# Mutating a nanobody against a Sulfitobacter biotin/lipoyl-containing protein

Target, a Sulfitobacter biotin/lipoyl-containing protein or one domain of it: MGKHEIAQLISAFRTSGAQRLKMTSGNTHLSLTVPAAPTPVRGIAQVLSPSVGVFTPQIRQGNPIFSGAKIGTIKRLNAEIDITAAQDGTLQAISQPEGAFVEYGAPVFEIALNETDK

Starting nanobody, numbered sequentially along the chain: DVQLVESGGGLVQPGGSLRLSCAYSGSISSINWMDWYRQAPGKERELVAGINIGDYYYADSTNYADSVKGRFTISRDSAKNTVYLQMNSLKPEDTAVYYCNAGVVTRKSATKYWGQGTQVTVSS

Folding the sequences together gives this model.
Amino acid sequence: MGKHEIAQLISAFRTSGAQRLKMTSGNTHLSLTVPAAPTPVRGIAQVLSPSVGVFTPQIRQGNPIFSGAKIGTIKRLNAEIDITAAQDGTLQAISQPEGAFVEYGAPVFEIALNETDK
Amino acid sequence: DVQLVESGGGLVQPGGSLRLSCAYSGSISSINWMDWYRQAPGKERELVAGINIGDYYYADSTNYADSVKGRFTISRDSAKNTVYLQMNSLKPEDTAVYYCNAGVVTRKSATKYWGQGTQVTVSS
Repeated sequence: MGKHEIAQLISAFRTSGAQRLKMTSGNTHLSLTVPAAPTPVRGIAQVLSPSVGVFTPQIRQGNPIFSGAKIGTIKRLNAEIDITAAQDGTLQAISQPEGAFVEYGAPVFEIALNETDK
Repeated sequence: DVQLVESGGGLVQPGGSLRLSCAYSGSISSINWMDWYRQAPGKERELVAGINIGDYYYADSTNYADSVKGRFTISRDSAKNTVYLQMNSLKPEDTAVYYCNAGVVTRKSATKYWGQGTQVTVSS
């Protein structure tokens, strides 16, 4: 088995979600194992701006997120609207720069969901 | 409550080095980020360096003001609940009171805590 075929197998294994791969081809033995911990299903949830206005994030990439927590604001002329998280997770990305003028429904955060099938 | 204690300030000649420490303690076991700010007399408080503390999915990340890049290094020791600011090649314009600022994410929002500050003086 050539290096190209092995690389393709490794790539397929990494994308498959399987925990183990074992195969033998001629003199080649390949054994791959994902670490023993249960593989979490990581979904990405977007948080959308609830209003037009000036965006201020109040949390940083890698921070834990708790359902119902205030994670940023949208400031309008006479109002400041809280952005709250709907689910537990970890902040993966801030999708708009601080101080950006955003529209209603613009993506402002991406949350990585850490839990499997909950 | 969270308490922050800065230490390591002092008087140093231009070109010298100092290491500032910010120890955190109190009702929390960890922080989510730590920033160093400084304020020179008659000037606004400015961000100098920050560290975002990583978790299972994310490594620590650092950021620096342009004026200190390449001279200052922020780091941490989680076993000692301490964040450090290594300041090398110090210049007279680095003279200021240095403050640490910790961020703690709670179930309600993020809360920030400030230290009392430590004086750094760079002069001949």

The site centred on the target's strands and loops from Pro57 to Ile71. Initially, the binder's CDR1 and CDR2 met target Arg60, while CDR3 lay along Ile59, Asn63, Pro64, Phe66 and Lys70. Every structure and binding effect here was predicted by computer, not measured. Each design was compared with the template, the best binder up to that point.

## 1. Asp35→Glu + Tyr58→Met

With Asp35→Glu + Tyr58→Met in place, predicted binding stayed about level, so the template was unchanged. Glu35 preserved the salt bridge to target Arg60, while Met58 kept Tyr58's packing on target Thr90 and Gln92 but not Gln61 or Gly62. The pose shifted, costing binder Asn52 its hydrogen bond to Arg60.

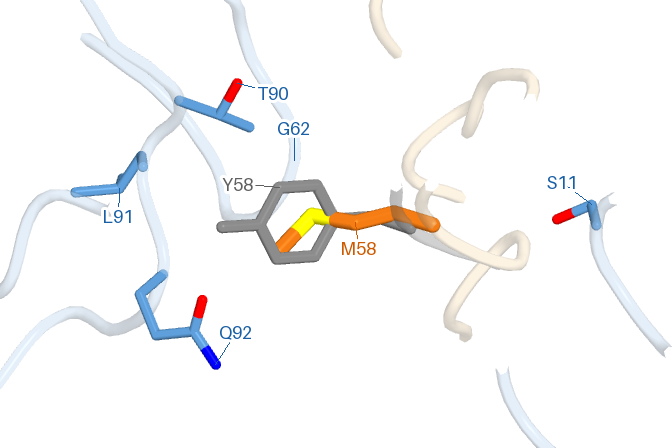
Tyr58→Met near target Gly62, Thr90 and Gln92, with the old binder overlaid on the new pose (old side chain gray, new orange, target blue). Only one of the repeated predictions is pictured each time, with dashes for its possible hydrogen bonds; the description keeps to bonds found in a majority of the models.

## 2. Trp33→Thr + Ser109→Ala + Lys112→Leu

Following Trp33→Thr + Ser109→Ala + Lys112→Leu, the binder was predicted to bind more strongly and became the template. Thr33 still packed against target Arg60 but not Asn63, and Ala109 remained peripheral. Lys112 had lacked a steady partner, whereas Leu112 packed against target Gln58 and Ile59.

In the shifted pose, binder Ala110 and Thr111 gained backbone hydrogen bonds to target Lys70 and Gln58, respectively. Closer seating of CDR3 plausibly helped, though no single mutation could be credited.

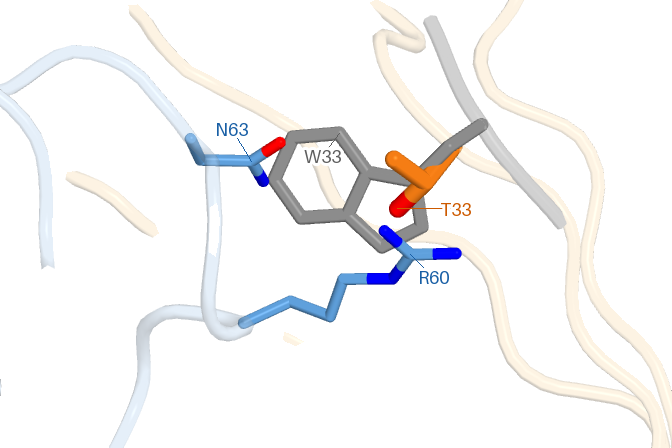
Trp33→Thr beside target Arg60 and Asn63, with the old binder overlaid on the new pose.

## 3. Asn32→His + Gly50→Trp

Asn32→His + Gly50→Trp seemed to hurt predicted binding badly and was dropped. Asn32 had grazed target Asn63 and Pro64, and Gly50 had grazed Arg60. No reliable complex emerged, perhaps because the bulky rings crowded these spots.

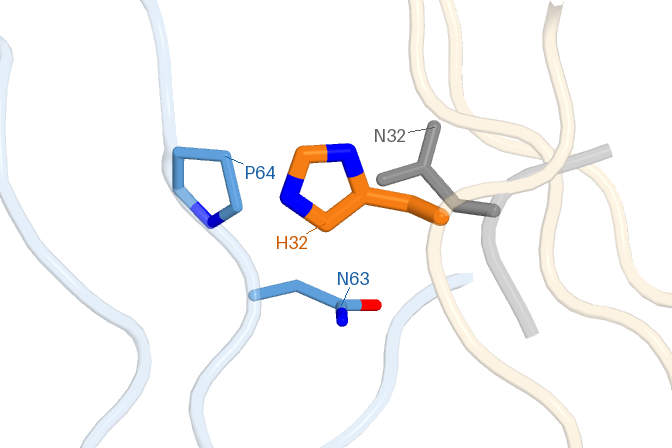
Asn32→His beside target Asn63 and Pro64.

## 4. Thr33→Arg + Tyr57→His

Introducing Thr33→Arg + Tyr57→His sharply decreased predicted affinity, so the template stayed. The model could not place this binder with confidence. Tyr57 had no steady contact, but Thr33 had rested on target Arg60, where another positive charge might be repelled.

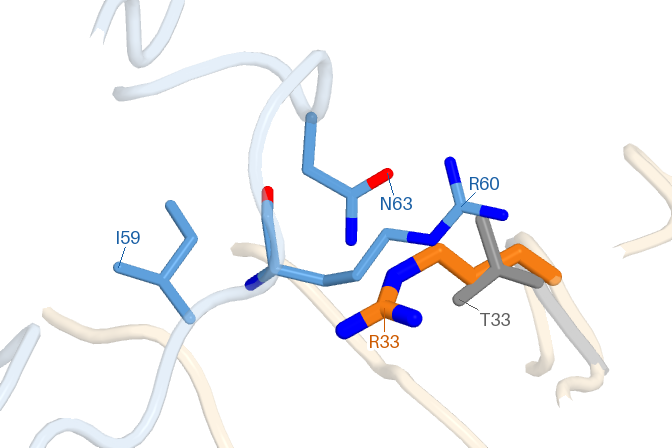
Thr33→Arg near target Ile59, Arg60 and Asn63, overlaid on the template's pose.

## 5. Asn52→Lys + Ala110→Phe

For Asn52→Lys + Ala110→Phe, computed affinity fell far below the template's, and both were discarded. The pose became uncertain. Lysine replaced a hydrogen-bond partner of target Arg60 with a like charge, and phenylalanine may have been too large where Ala110 had packed against target Ile59.

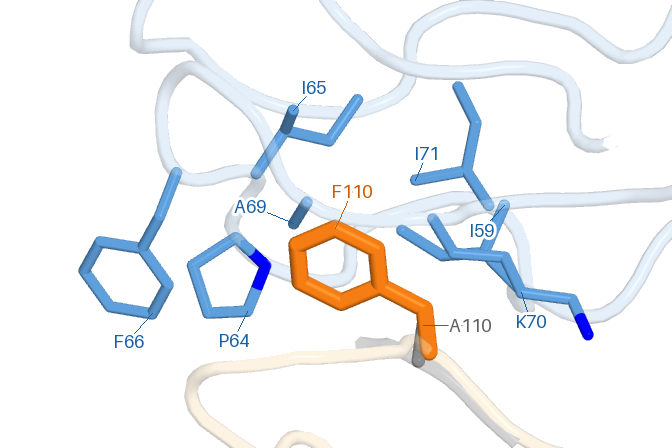
Ala110→Phe among target Ile59, Pro64, Lys70 and Ile71, overlaid on the template's pose.

## 6. Thr33→Val + Tyr57→Leu

In the Thr33→Val + Tyr57→Leu variant, modelled binding was much weaker, and the template stood. No convincing pose was found. Valine resembles the threonine that packed on target Arg60, minus its hydroxyl, and Tyr57 had no stable partner, so the contacts did not explain such a large loss.

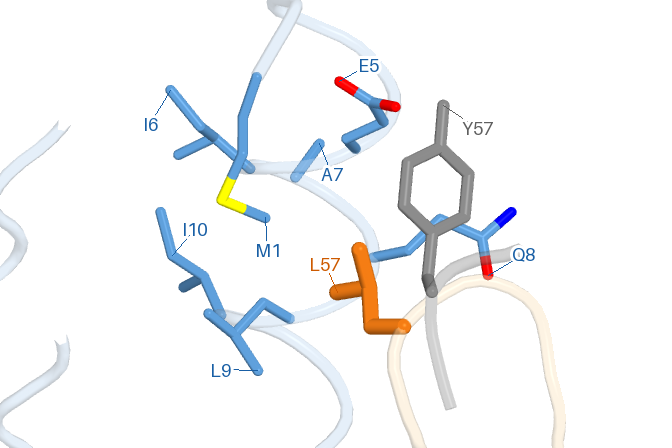
Tyr57→Leu near target Met1 and Glu5 to Ile10, overlaid on the template's pose.

## 7. Asp55→Glu + Ala110→Asn

With Asp55→Glu + Ala110→Asn in place, predicted binding rose, and both were carried forward. Neither acid at binder position 55 made a steady contact. Asn110 kept alanine's packing on target Ile59 and backbone bond to Lys70, and also reached Ile71, suggesting a better fit.

Elsewhere, binder Asn32 settled against target Asn63, and Leu112 gained a backbone hydrogen bond to target Gln58.

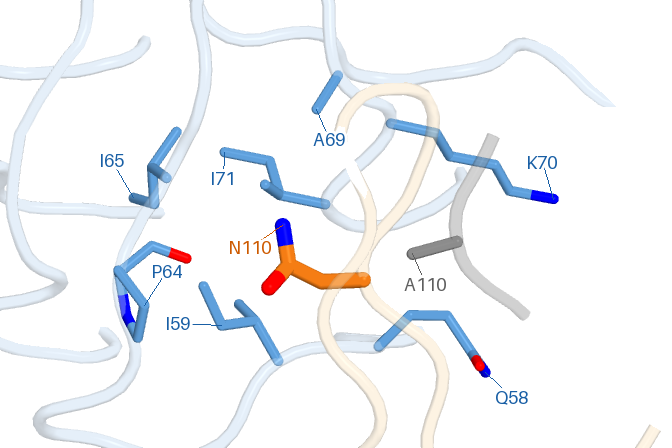
Ala110→Asn among target Ile59, Pro64, Lys70 and Ile71.

## 8. Asn52→Asp + Tyr57→Gln

Following Asn52→Asp + Tyr57→Gln, the binder was expected to bind more strongly and took over as template. Position 52's hydrogen bond to target Arg60 became a salt bridge, joining that of binder Asp35. Gln57, like tyrosine, had no lasting contact, so charge complementarity was the likelier explanation.

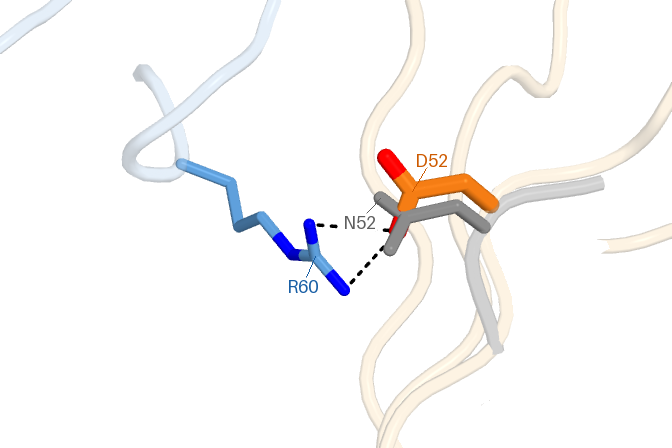
Asn52→Asp beside target Arg60.

## 9. Ile51→Leu + Tyr58→Pro

Ile51→Leu + Tyr58→Pro appeared to help predicted binding, and both were kept. Binder position 51 only brushed target Arg60 before and after, and position 58 had no steady contact either way. Proline might have stiffened CDR2, but the contacts offered no explanation.

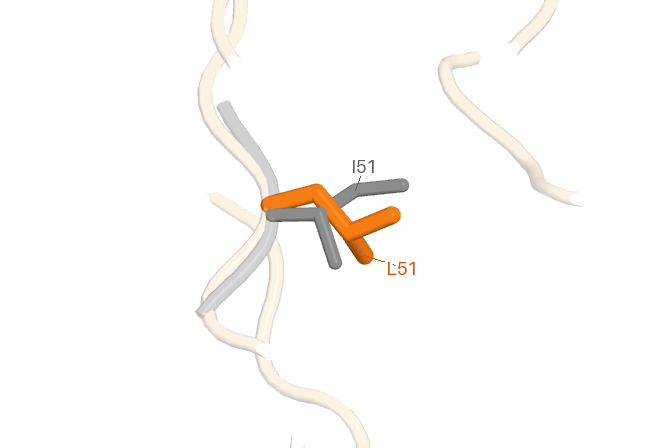
Ile51→Leu, with the old binder overlaid on the new pose and no target residue close enough to draw.

## 10. Asn32→Tyr + Leu112→Lys

Introducing Asn32→Tyr + Leu112→Lys greatly reduced predicted affinity, so neither was kept. The complex could not be modelled confidently. Asn32 had by now been hydrogen-bonding to target Asn63, and Leu112 packing against target Gln58, Ile59 and Arg60. Tyrosine may have disrupted the former contact, while lysine would return a positive charge near Arg60.

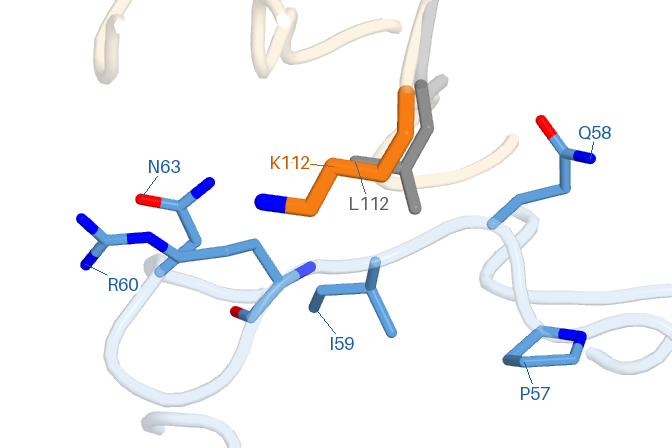
Leu112→Lys near target Gln58, Ile59 and Arg60, overlaid on the template's pose.

## 11. Thr33→Pro + Asp35→His

For Thr33→Pro + Asp35→His, computed affinity dropped steeply, leaving the template in place. No dependable pose remained. Both original residues had engaged target Arg60: histidine removed the acid needed for a salt bridge, and proline may have distorted CDR1.

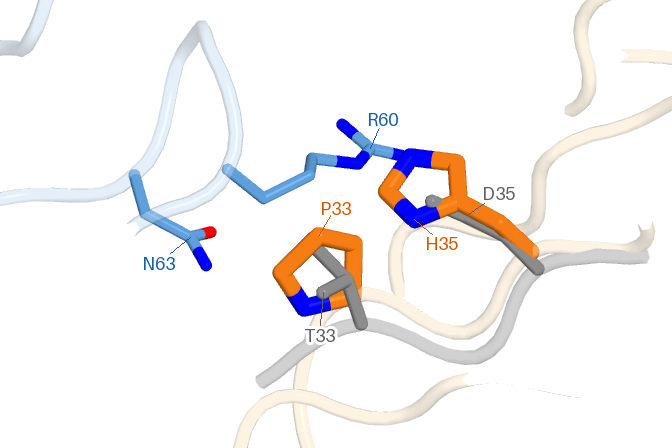
Thr33→Pro + Asp35→His near target Arg60 and Asn63, overlaid on the template's pose.

## 12. Arg107→Lys + Thr111→Val

In the Arg107→Lys + Thr111→Val variant, predicted binding was weaker, and the pair was set aside. Lys107 still packed on target Phe66, and Val111 kept the backbone bond to target Gln58. Arginine's flat guanidinium may suit an aromatic ring better, but the unchanged contacts left the cause open.

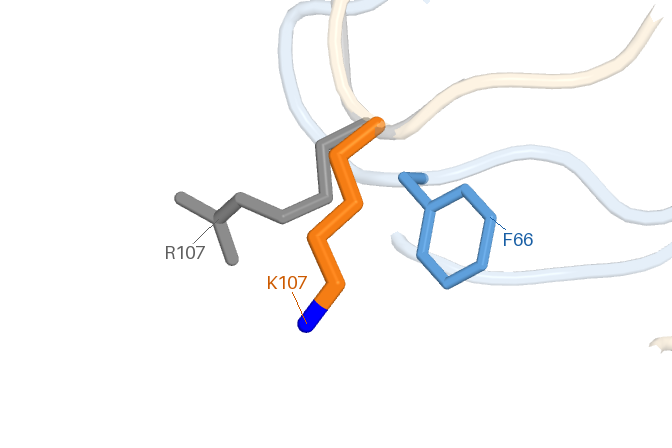
Arg107→Lys beside target Phe66.

## 13. Ala109→Lys + Asn110→Ala

With Ala109→Lys + Asn110→Ala in place, predicted binding fell heavily, and the template was retained. The binder's placement became unclear. Alanine would give up Asn110's reach to target Ile71 and its hydrogen bond to the Pro64 backbone. Earlier templates had tolerated Ala110, however, which cast suspicion on placing Lys109 near positively charged target Lys70.

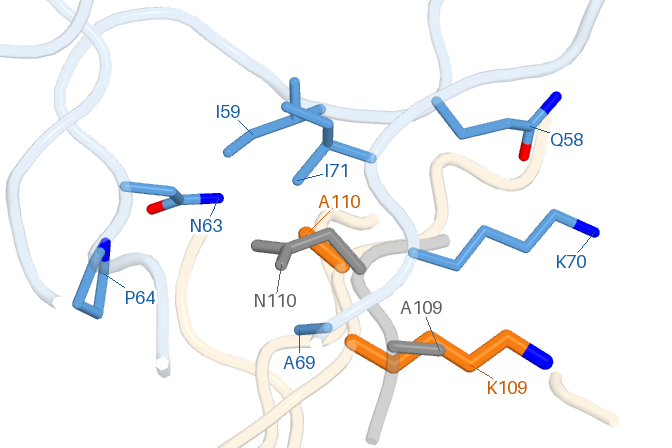
Ala109→Lys + Asn110→Ala near target Ile59, Pro64, Lys70 and Ile71, overlaid on the template's pose.

## 14. Asp35→Ser + Asp52→Leu

Following Asp35→Ser + Asp52→Leu, the binder was predicted to bind far more weakly and was not pursued. It had no trustworthy pose. Both aspartates had formed salt bridges with target Arg60, so their removal probably left that charge poorly compensated.

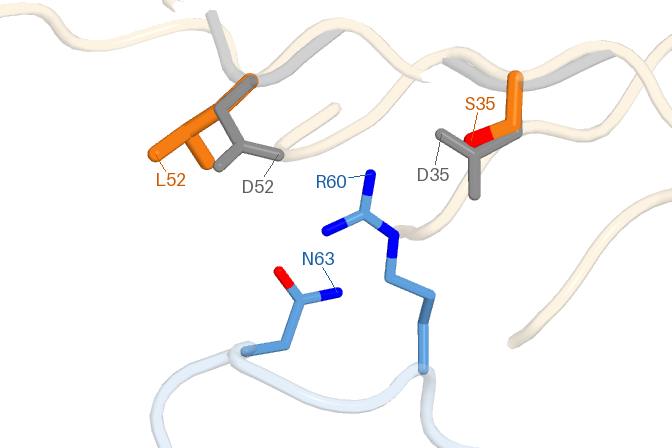
Asp35→Ser + Asp52→Leu near target Arg60 and Asn63, overlaid on the template's pose.

## 15. Thr33→Trp + Leu51→Ile

Thr33→Trp + Leu51→Ile, both reversions, seemed to hurt predicted binding severely and were dropped. Trp33 packed on target Gln58 and Ile59 as well as Arg60, while Ile51 lost leucine's faint touch on Arg60.

The pose shifted and gained some hydrogen bonds, but binder Asn32 lost its bond to target Asn63, Val105 left Phe66, and Asn110 left Ile59. The larger ring may have displaced more useful contacts than it added.

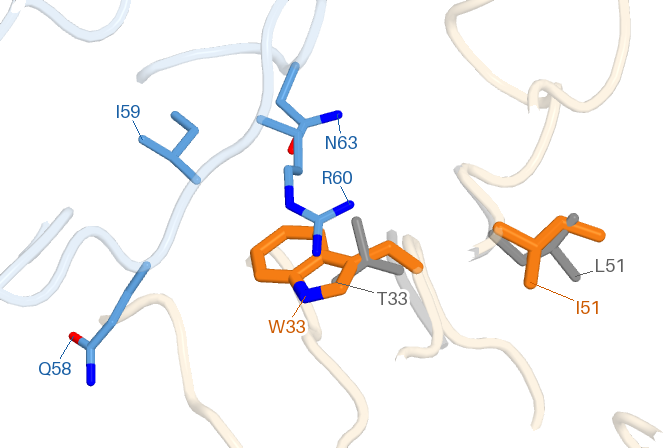
Thr33→Trp + Leu51→Ile near target Gln58, Ile59 and Arg60, with the old binder overlaid on the new pose.

## 16. Asp52→Phe + Tyr56→His

Introducing Asp52→Phe + Tyr56→His strongly decreased computed affinity, so the template remained. Phe52 packed against target Arg60 and Gly62, which apparently could not replace the salt bridge. His56 lost tyrosine's marginal contact with target Arg20, and the shifted pose cost Leu112 a backbone hydrogen bond to target Gln58.

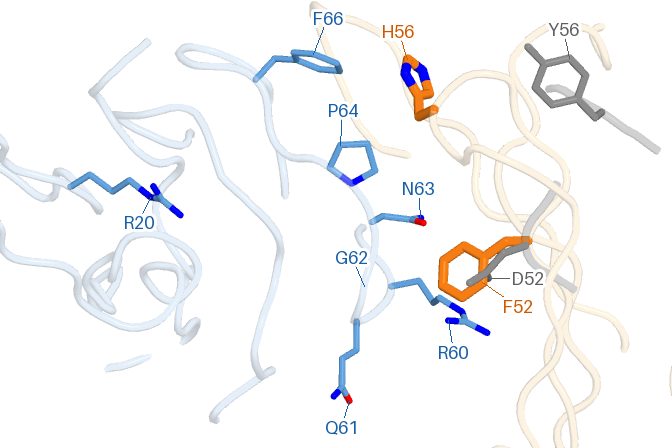
Asp52→Phe + Tyr56→His with target Arg20, Arg60 and Gly62.

## 17. Asn32→Ser + Ala109→Asp

For Asn32→Ser + Ala109→Asp, predicted affinity lay far below the template's, and neither was adopted. The shorter Ser32 lost contact with target Asn63, and Asp109 merely skimmed target Ala69 and Lys70 without forming a salt bridge. Binder Val105 also came off target Asn63, Pro64 and Phe66, plausibly adding to the loss.

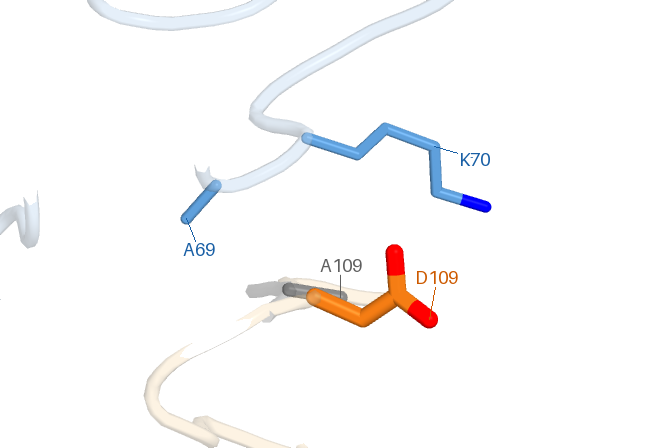
Ala109→Asp beside target Ala69 and Lys70.

## What the target wants from a binder

The best binder was design 9, with a confidently modelled interface and far better predicted binding than the start: DVQLVESGGGLVQPGGSLRLSCAYSGSISSINTMDWYRQAPGKERELVAGLDIGEYQPADSTNYADSVKGRFTISRDSAKNTVYLQMNSLKPEDTAVYYCNAGVVTRKANTLYWGQGTQVTVSS

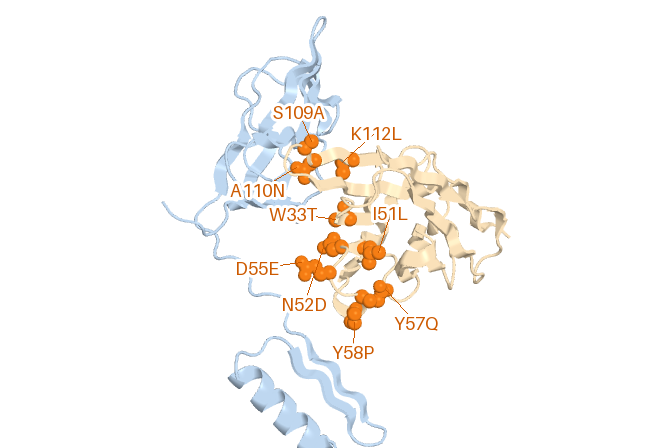
The final complex, with the target pale blue, the binder pale orange and side chains changed from the start as orange spheres.

The predictions favored surrounding target Arg60 with acids at binder positions 35 and 52, with the compact Thr33 packed alongside. Binder Asn32 suited target Asn63, and framework Arg45 formed a salt bridge with target Glu98.

In CDR3, they favored backbone pairing of Lys108 and Asn110 with target Lys70, and of Thr111 and Leu112 with target Gln58. Nonpolar Val105 and Leu112 covered the target's Pro64/Phe66 patch and Ile59, respectively. Arg107 lay against Phe66, and the modestly sized, polar Asn110 fitted by Ile59 and Ile71.

Designs fared worse in the predictions when they removed the acids, added positive charge near Arg60, replaced Asn32, put bulky rings at binder positions 33, 50 or 110, or charged the small residue at 109. Because mutations always came in groups, these preferences for individual positions remained inferences.